Designing a nanobody against a Bacillales dehydrogenase domain

A tyrosine at the head of three consecutive aromatic residues marked this binding site. It lay in a loop between two helices, each bearing a glutamate, on a 3-hydroxyacyl-CoA dehydrogenase NAD-binding domain-containing protein from Bacillales. The binder was a 122-residue nanobody.

Target sequence: MKILVIGTGYVGTTTALVFAEMGYKVTGLDADRNNIDLLGEGTLYFYEPGLESILVKHLQEGNIKFTTDSESAIKEADIIFICTETPSGLDGSADLQNMKEVSCIRIIV

Starting binder: QVQLQESGGGLVQPGGSLRLSCSASGSLSSFTNVGWYRQALGKQRELVANINSEGTTFYIDSVKGRFTISRDNAKNMVYLQMNSLKPEDTAVYFCNAKRLTKDNRGDKDSYWGQGTQVTVSS

In silico complex, binder last:
Amino acid sequence: MKILVIGTGYVGTTTALVFAEMGYKVTGLDADRNNIDLLGEGTLYFYEPGLESILVKHLQEGNIKFTTDSESAIKEADIIFICTETPSGLDGSADLQNMKEVSCIRIIV
Amino acid sequence: QVQLQESGGGLVQPGGSLRLSCSASGSLSSFTNVGWYRQALGKQRELVANINSEGTTFYIDSVKGRFTISRDNAKNMVYLQMNSLKPEDTAVYFCNAKRLTKDNRGDKDSYWGQGTQVTVSS
């Protein structure tokens, strides 16, 4: 079963790696070429202890890949998650303009 | 401002070995990711190997088992041991260091050396 995660921000990337850890074949799709290139090179563009070793493991095992090619990625997918970021700050902080919410919408293909 | 300087390139026969060194003018421990890229004539620069602050290494498939990256934070050095060299490894090799922030806002500080030529030819 092949899972597509659209959006490789912090949440989308973490979600994709959780699915890979569960044994699914996962593709991460994002329009940001620089971030896709870093992810494909085994580098998180954000720092989370331990997560980068999981990324490297699944890249090397062929369980995860990253792309900017939406047409090919959607065609291959059995299940699609669209991960939208909103500003994080709803934890009671006074700066509501910078809040991000985690939103992943499943679409069965 | 951090400066990186590569050394150890040269001419070697197929099957030979070279060790590349990269010295950093600042504290190497401040970088989350350090690595080696290469650029062959007429081609785009590509990753070769990367090592992060936790010791996790990543290699492209064409060099796995032949190349070994390491870092020595006490000496501010990054190394690339290259064994079983092939003509396809001929390129200018660049040291790279990245300082990625924990806040995940896309802050990326990336520093490059000037490059060292590796030529594998009989």

All structures, and all effects on binding, were computed rather than measured. Numbering ran sequentially along each chain, following no antibody scheme.

At the start, binder Leu100 and Lys108 in CDR3 rested against that tyrosine, target Tyr45. Binder Tyr37 hydrogen-bonded to target Glu41, and binder Asn33 and Asn52 to target Glu52. Each design was made from the best so far, called the baseline.

With F58Y in place, the target was predicted to be engaged less well than by the starting binder. In CDR2, Phe58 had lain against target Glu41, Val56 and Leu59. The tyrosine met target Asn34 and Leu38 instead, in a different pose, so more had changed than the surroundings of one hydroxyl.

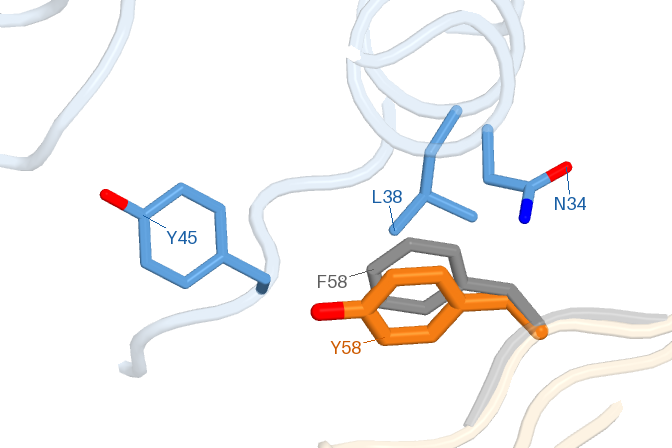
F58Y near target Asn34, Leu38 and Tyr45, with the old binder laid onto the new pose, the old side chain gray, the new orange and target residues blue. Only one of the repeated predictions is pictured each time, with dashes for its possible hydrogen bonds; only those that persist from model to model count as bonds in the text.

Carrying N33K, the binder was predicted to bind far better than the baseline. Asn33 in CDR1 had offered target Glu52 a neutral hydrogen bond. The lysine formed a salt bridge with it, leaned on target Thr43 and hydrogen-bonded to the backbone of target Gly42, while binder Asn50 gained a bond to the backbone of target Glu41. Charge and reach probably both helped, and the replacement was kept.

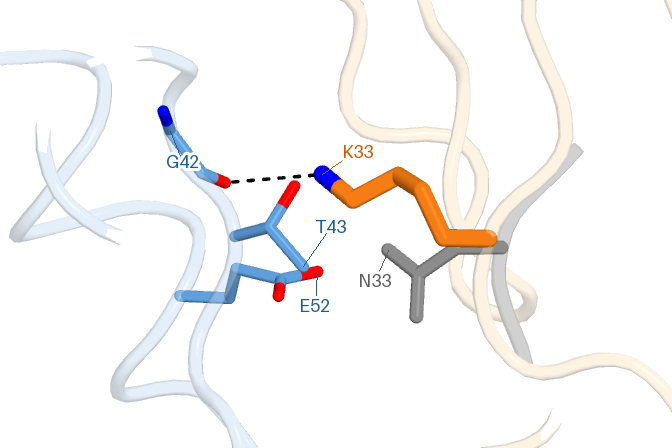
N33K with target Gly42, Thr43 and Glu52.

Predicted affinity for Y59L+G106S stayed about the same. Binder position 59 in CDR2 only grazed target Gln60 with either side chain, and position 106 in CDR3 had no lasting contact before or after. Neither replacement was kept.

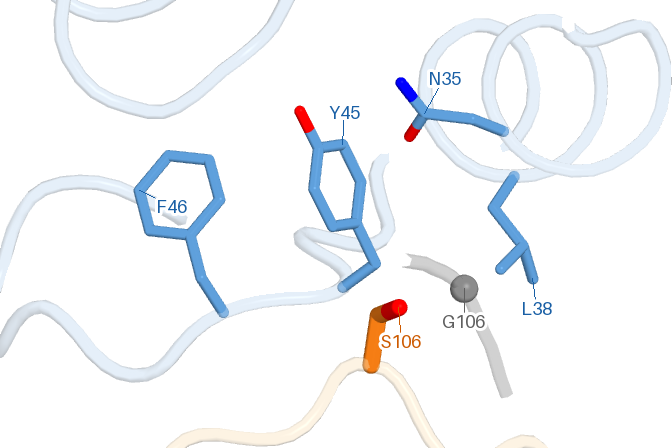
G106S with target Asn35, Leu38, Tyr45 and Phe46.

Relative to the baseline, L100I+K102Y was expected to bind better. Ile100 retained the contact with target Tyr45 and added Thr43. Lys102 had lacked a steady partner, whereas Tyr102 lay against target Tyr45, Phe46 and Tyr47, plausible company for an aromatic ring. Binder Asn104 also gained hydrogen bonds to target Glu85 and the backbones of Tyr10 and Tyr45. The pair entered the baseline together.

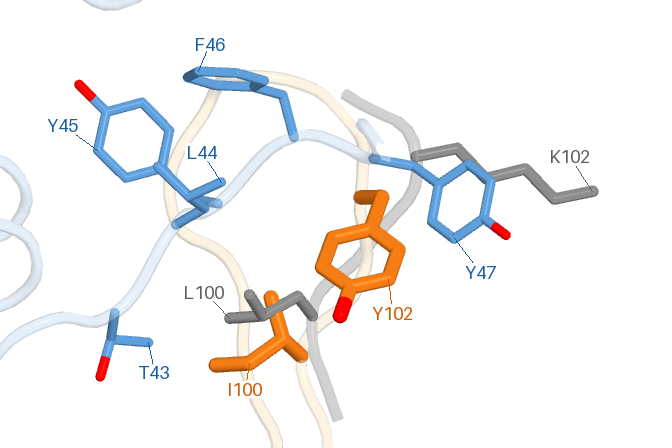
L100I+K102Y with target Thr43, Tyr45, Phe46 and Tyr47.

With Y102L in place, modelled engagement of the target was weaker. The leucine merely brushed target Phe46, and binder Asn104 lost its new hydrogen bonds, although binder Arg105 settled against target Tyr45. Hydrophobicity alone apparently could not stand in for the tyrosine, which stayed.

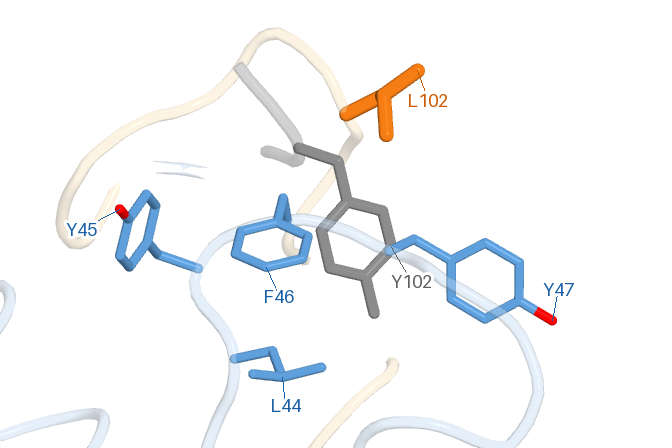
Y102L with target Tyr45, Phe46 and Tyr47.

Carrying T56N+F58N, the binder was predicted to bind far worse. Thr56 in CDR2 had touched target Ser53 and Val56, and Phe58 had covered target Glu41, Val56, Leu59 and Gln60. The design could not be placed reliably and was dropped. Polar amides may have suited this partly hydrophobic surface poorly.

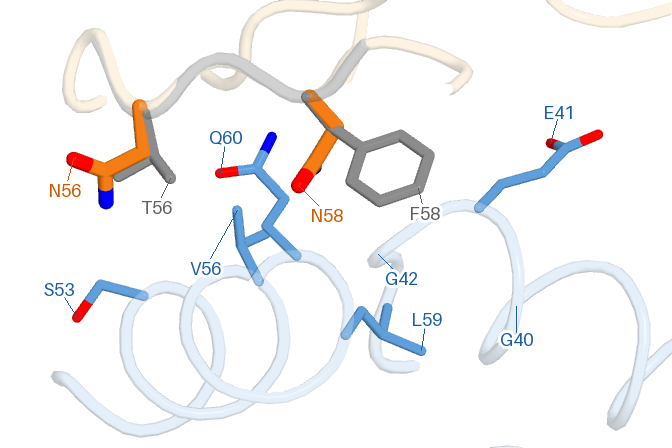
T56N+F58N laid onto the earlier pose, with target Glu41, Ser53, Val56 and Leu59.

Predicted affinity for F58V+R105L fell steeply. Valine removed the ring that had spanned the target helices, while Arg105 in CDR3 had only skimmed target Asn35 and Tyr45. Again no dependable pose emerged. Loss of the ring seemed the likelier cause, though neither replacement was tested alone, and neither was kept.

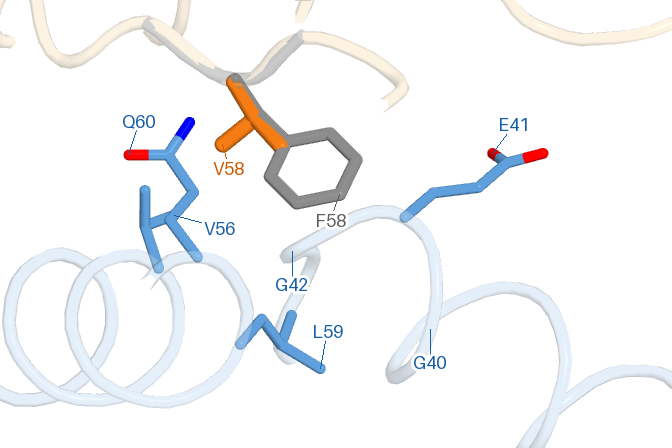
F58V laid onto the earlier pose, with target Glu41, Val56, Leu59 and Gln60.

Relative to the baseline, Y102G+R105K was expected to bind far worse. Lysine preserved the charge at a marginal contact, but glycine removed the side chain lying on the target's aromatic loop and may have loosened CDR3. Without a trustworthy pose, this remained an inference, and the baseline stood.

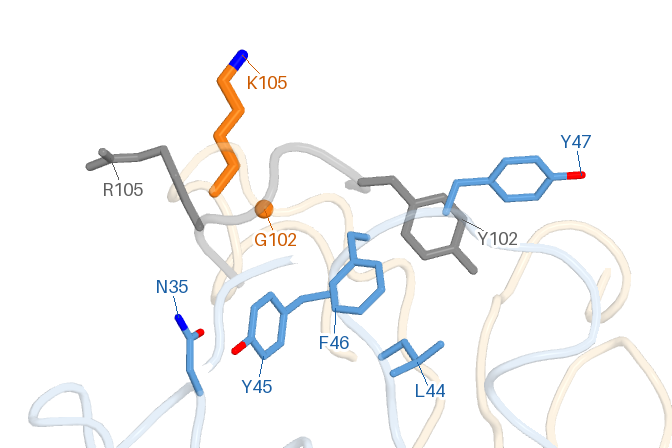
Y102G+R105K laid onto the earlier pose, with target Asn35, Tyr45, Phe46 and Tyr47.

With T56V+T57A in place, the target was predicted to be engaged better. Binder position 56 still rested on target Ser53 and Val56, and position 57 still grazed target Val56 and Gln60, so the contacts did not explain the gain. Exchanging a hydroxyl for a methyl beside the target's valine may have helped. Both replacements were carried forward.

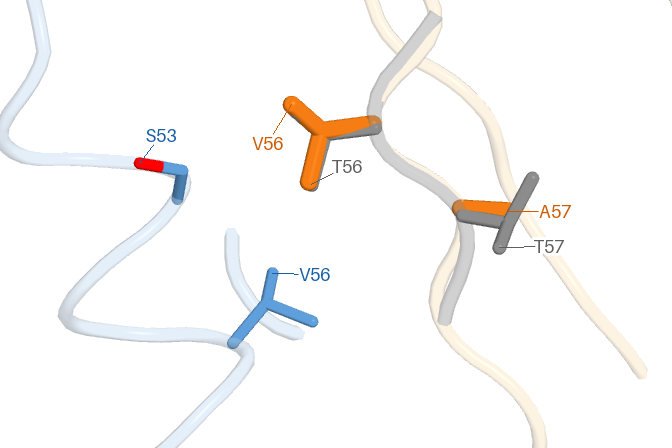
T56V+T57A with target Ser53 and Val56.

Carrying Y102R+G106T, the binder was computed to bind worse. Arg102 made only glancing contact with target Tyr10, Tyr45 and Phe46. Gly106 had by now formed a backbone hydrogen bond to target Asn34, which threonine lacked. Between them, binder Asp103 lost a backbone bond with target Tyr45, and binder Asn104 lost its contact with target Gly9 and its bond to Tyr10. The pair was discarded.

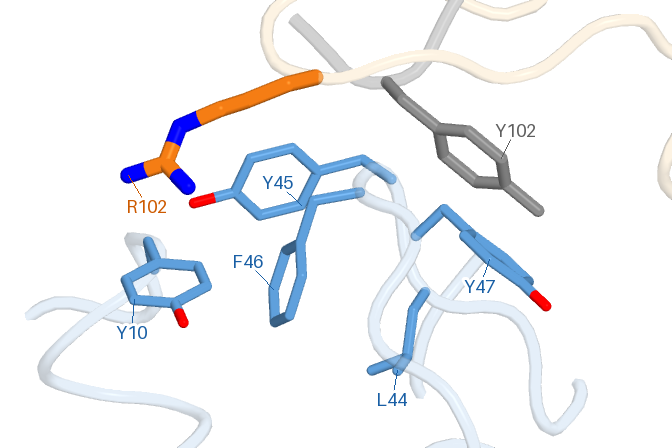
Y102R with target Tyr10, Tyr45, Phe46 and Tyr47.

Predicted affinity for F58Y+Y102P dropped sharply. Tyr58 kept the phenylalanine's partners, but Pro102 made no steady contact and the pose shifted. Binder Ile100, Asp103 and Asn104 lost contacts with target Thr43, Tyr45 and Gly9, respectively. Proline restricts the backbone and may have reshaped CDR3. The baseline was unchanged.

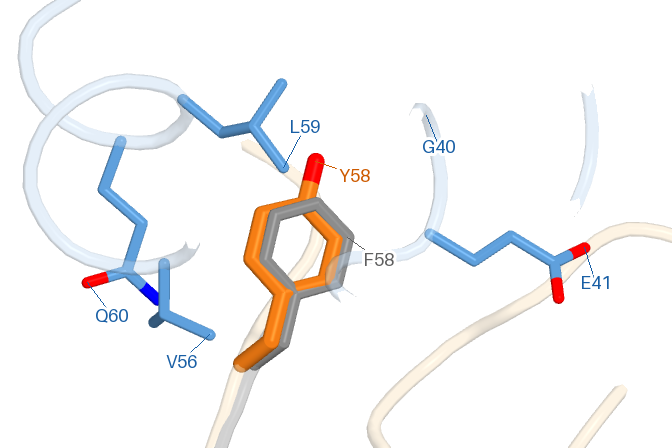
F58Y with target Glu41, Val56, Leu59 and Gln60.

Relative to the baseline, F58Y alone was expected to bind about equally well, and it was not adopted. Either ring covered target Glu41, Val56, Leu59 and Gln60, which pointed to proline as the source of the preceding loss. F58Y had fared worse in the starting binder, so contacts acquired since then perhaps steadied the pose.

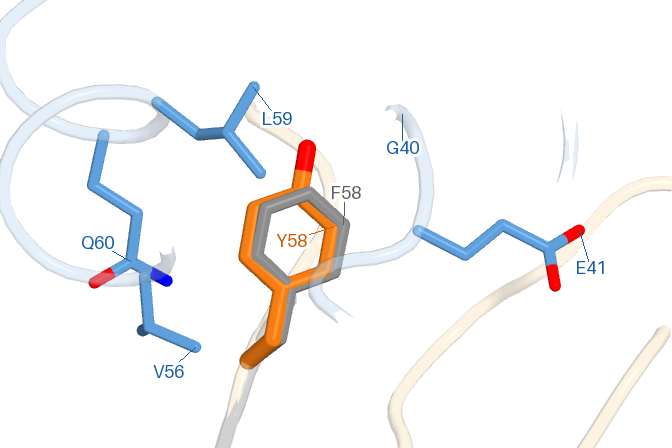
F58Y with target Gly40, Glu41, Val56, Leu59 and Gln60.

With Y59R+N104K in place, modelled engagement of the target declined. Arg59 gained a backbone hydrogen bond to target Gln60. However, Asn104 had nestled against target Gly9 and Tyr10 while bonding to Tyr10, Tyr45 and Glu85, and lysine kept none of this. Binder Asp103 also lost its bond to target Tyr45. A short amide seemed to fit better than a long cation, despite the nearby glutamate, and the design was set aside.

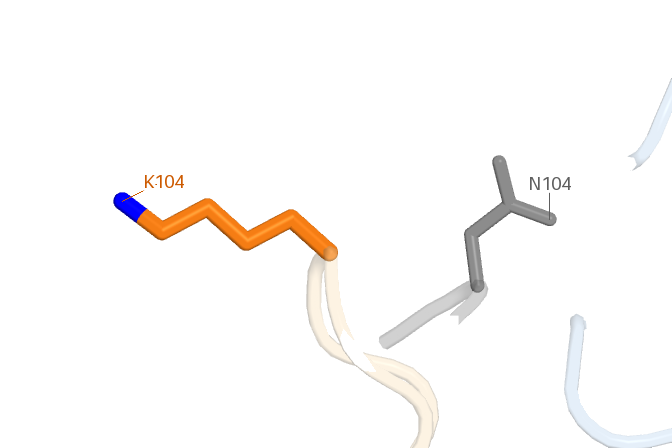
N104K, with the old binder laid onto the new pose and no target residue close enough to draw.

Carrying Y102A+N104S, the binder was predicted to bind worse. Ala102 scarcely reached target Tyr45, and Ser104 had no lasting partner. Binder Asp103 lost its bond to target Tyr45, as did binder Gly106 and Lys108 to target Asn34. The smaller side chains apparently failed to hold CDR3 in place, and neither was retained.

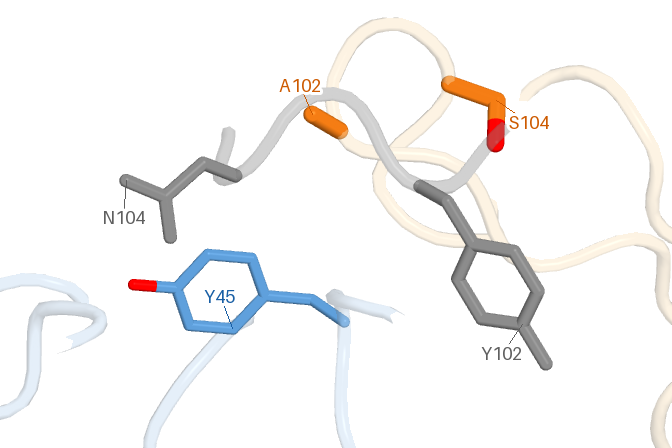
Y102A+N104S near target Tyr45, with the old binder laid onto the new pose.

Predicted affinity for I100Y+Y102F went down by a large margin. Tyr100 touched target Tyr45 but no longer Thr43, Phe102 only brushed target Tyr47, and binder Asp103 and Asn104 lost bonds to the target backbone. Added bulk at 100, the missing hydroxyl at 102, or both could have been responsible. The baseline remained.

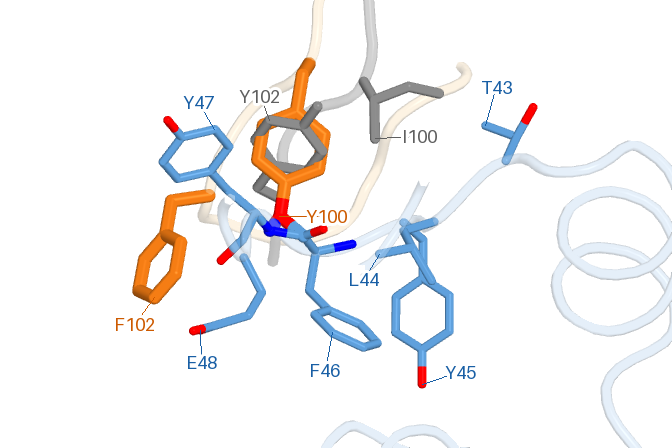
I100Y+Y102F with target Thr43, Tyr45, Phe46 and Tyr47.

Relative to the baseline, K33Y+N104L was expected to bind far worse. Tyr33 still touched target Thr43 and hydrogen-bonded to Glu52 and the Leu44 backbone, but it could form no salt bridge. Leu104, similar in size to asparagine but nonpolar, lost the hydrogen bonds and just grazed target Asn98. Binder Ile100, Asp103 and Gly106 also lost contacts. The two effects could not be separated, and the pair was dropped.

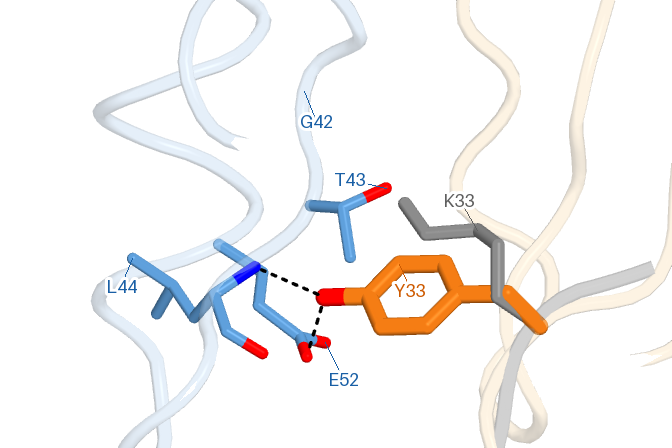
K33Y with target Gly42, Thr43, Leu44 and Glu52.

With G106M in place, the target was predicted to be engaged less well. Methionine gave up the backbone bond to target Asn34 and lay on Tyr45. Although binder Lys108 gained a bond to target Asn35, binder Tyr102 came off target Tyr45 and Phe46, and binder Ile100 off target Thr43. The methionine may have competed with Tyr102 for the same surface, and glycine stayed.

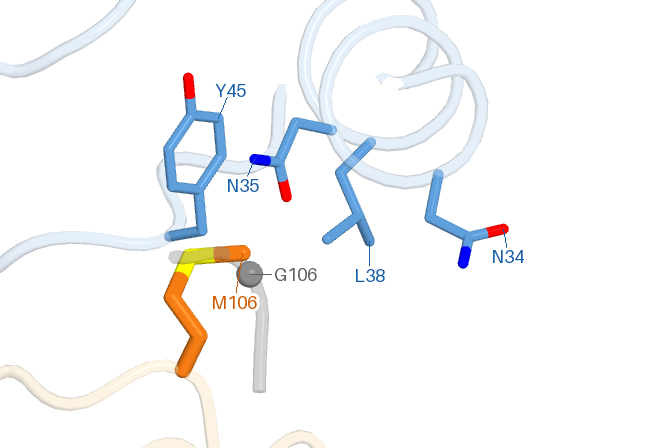
G106M with target Asn34, Asn35, Leu38 and Tyr45.

The best design overall carried N33K+T56V+T57A+L100I+K102Y. It was predicted to bind far better than the start, with a confidently modelled interface.

Final binder: QVQLQESGGGLVQPGGSLRLSCSASGSLSSFTKVGWYRQALGKQRELVANINSEGVAFYIDSVKGRFTISRDNAKNMVYLQMNSLKPEDTAVYFCNAKRITYDNRGDKDSYWGQGTQVTVSS

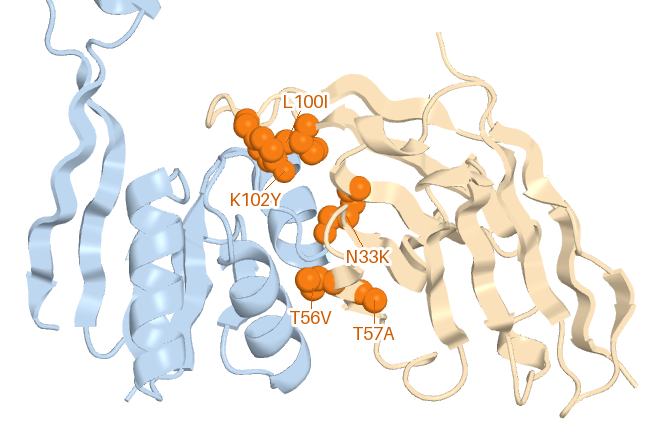
The final complex, with the target pale blue, the binder pale orange and side chains that differ from the start as orange spheres.

On the target's helices, the predictions favored a lysine at binder position 33 to pair with target Glu52, and an aromatic ring at 58 to cover target Glu41, Val56, Leu59 and Gln60. Binder Val56 and Ala57 were favored as a pair. Along the target's aromatic loop, the predictions favored binder Ile100 and Tyr102, followed by the small amide of Asn104 for hydrogen bonding and a glycine at 106 beside target Asn34.

They disfavored designs that removed the ring at binder position 58, exchanged Tyr102 or Asn104, or put a bulky side chain at 106, although many of these replacements were tested only in pairs. The CDR3 contacts tended to be lost together, so the replacements to avoid there included those that gained a local contact while pulling their neighbors off the target.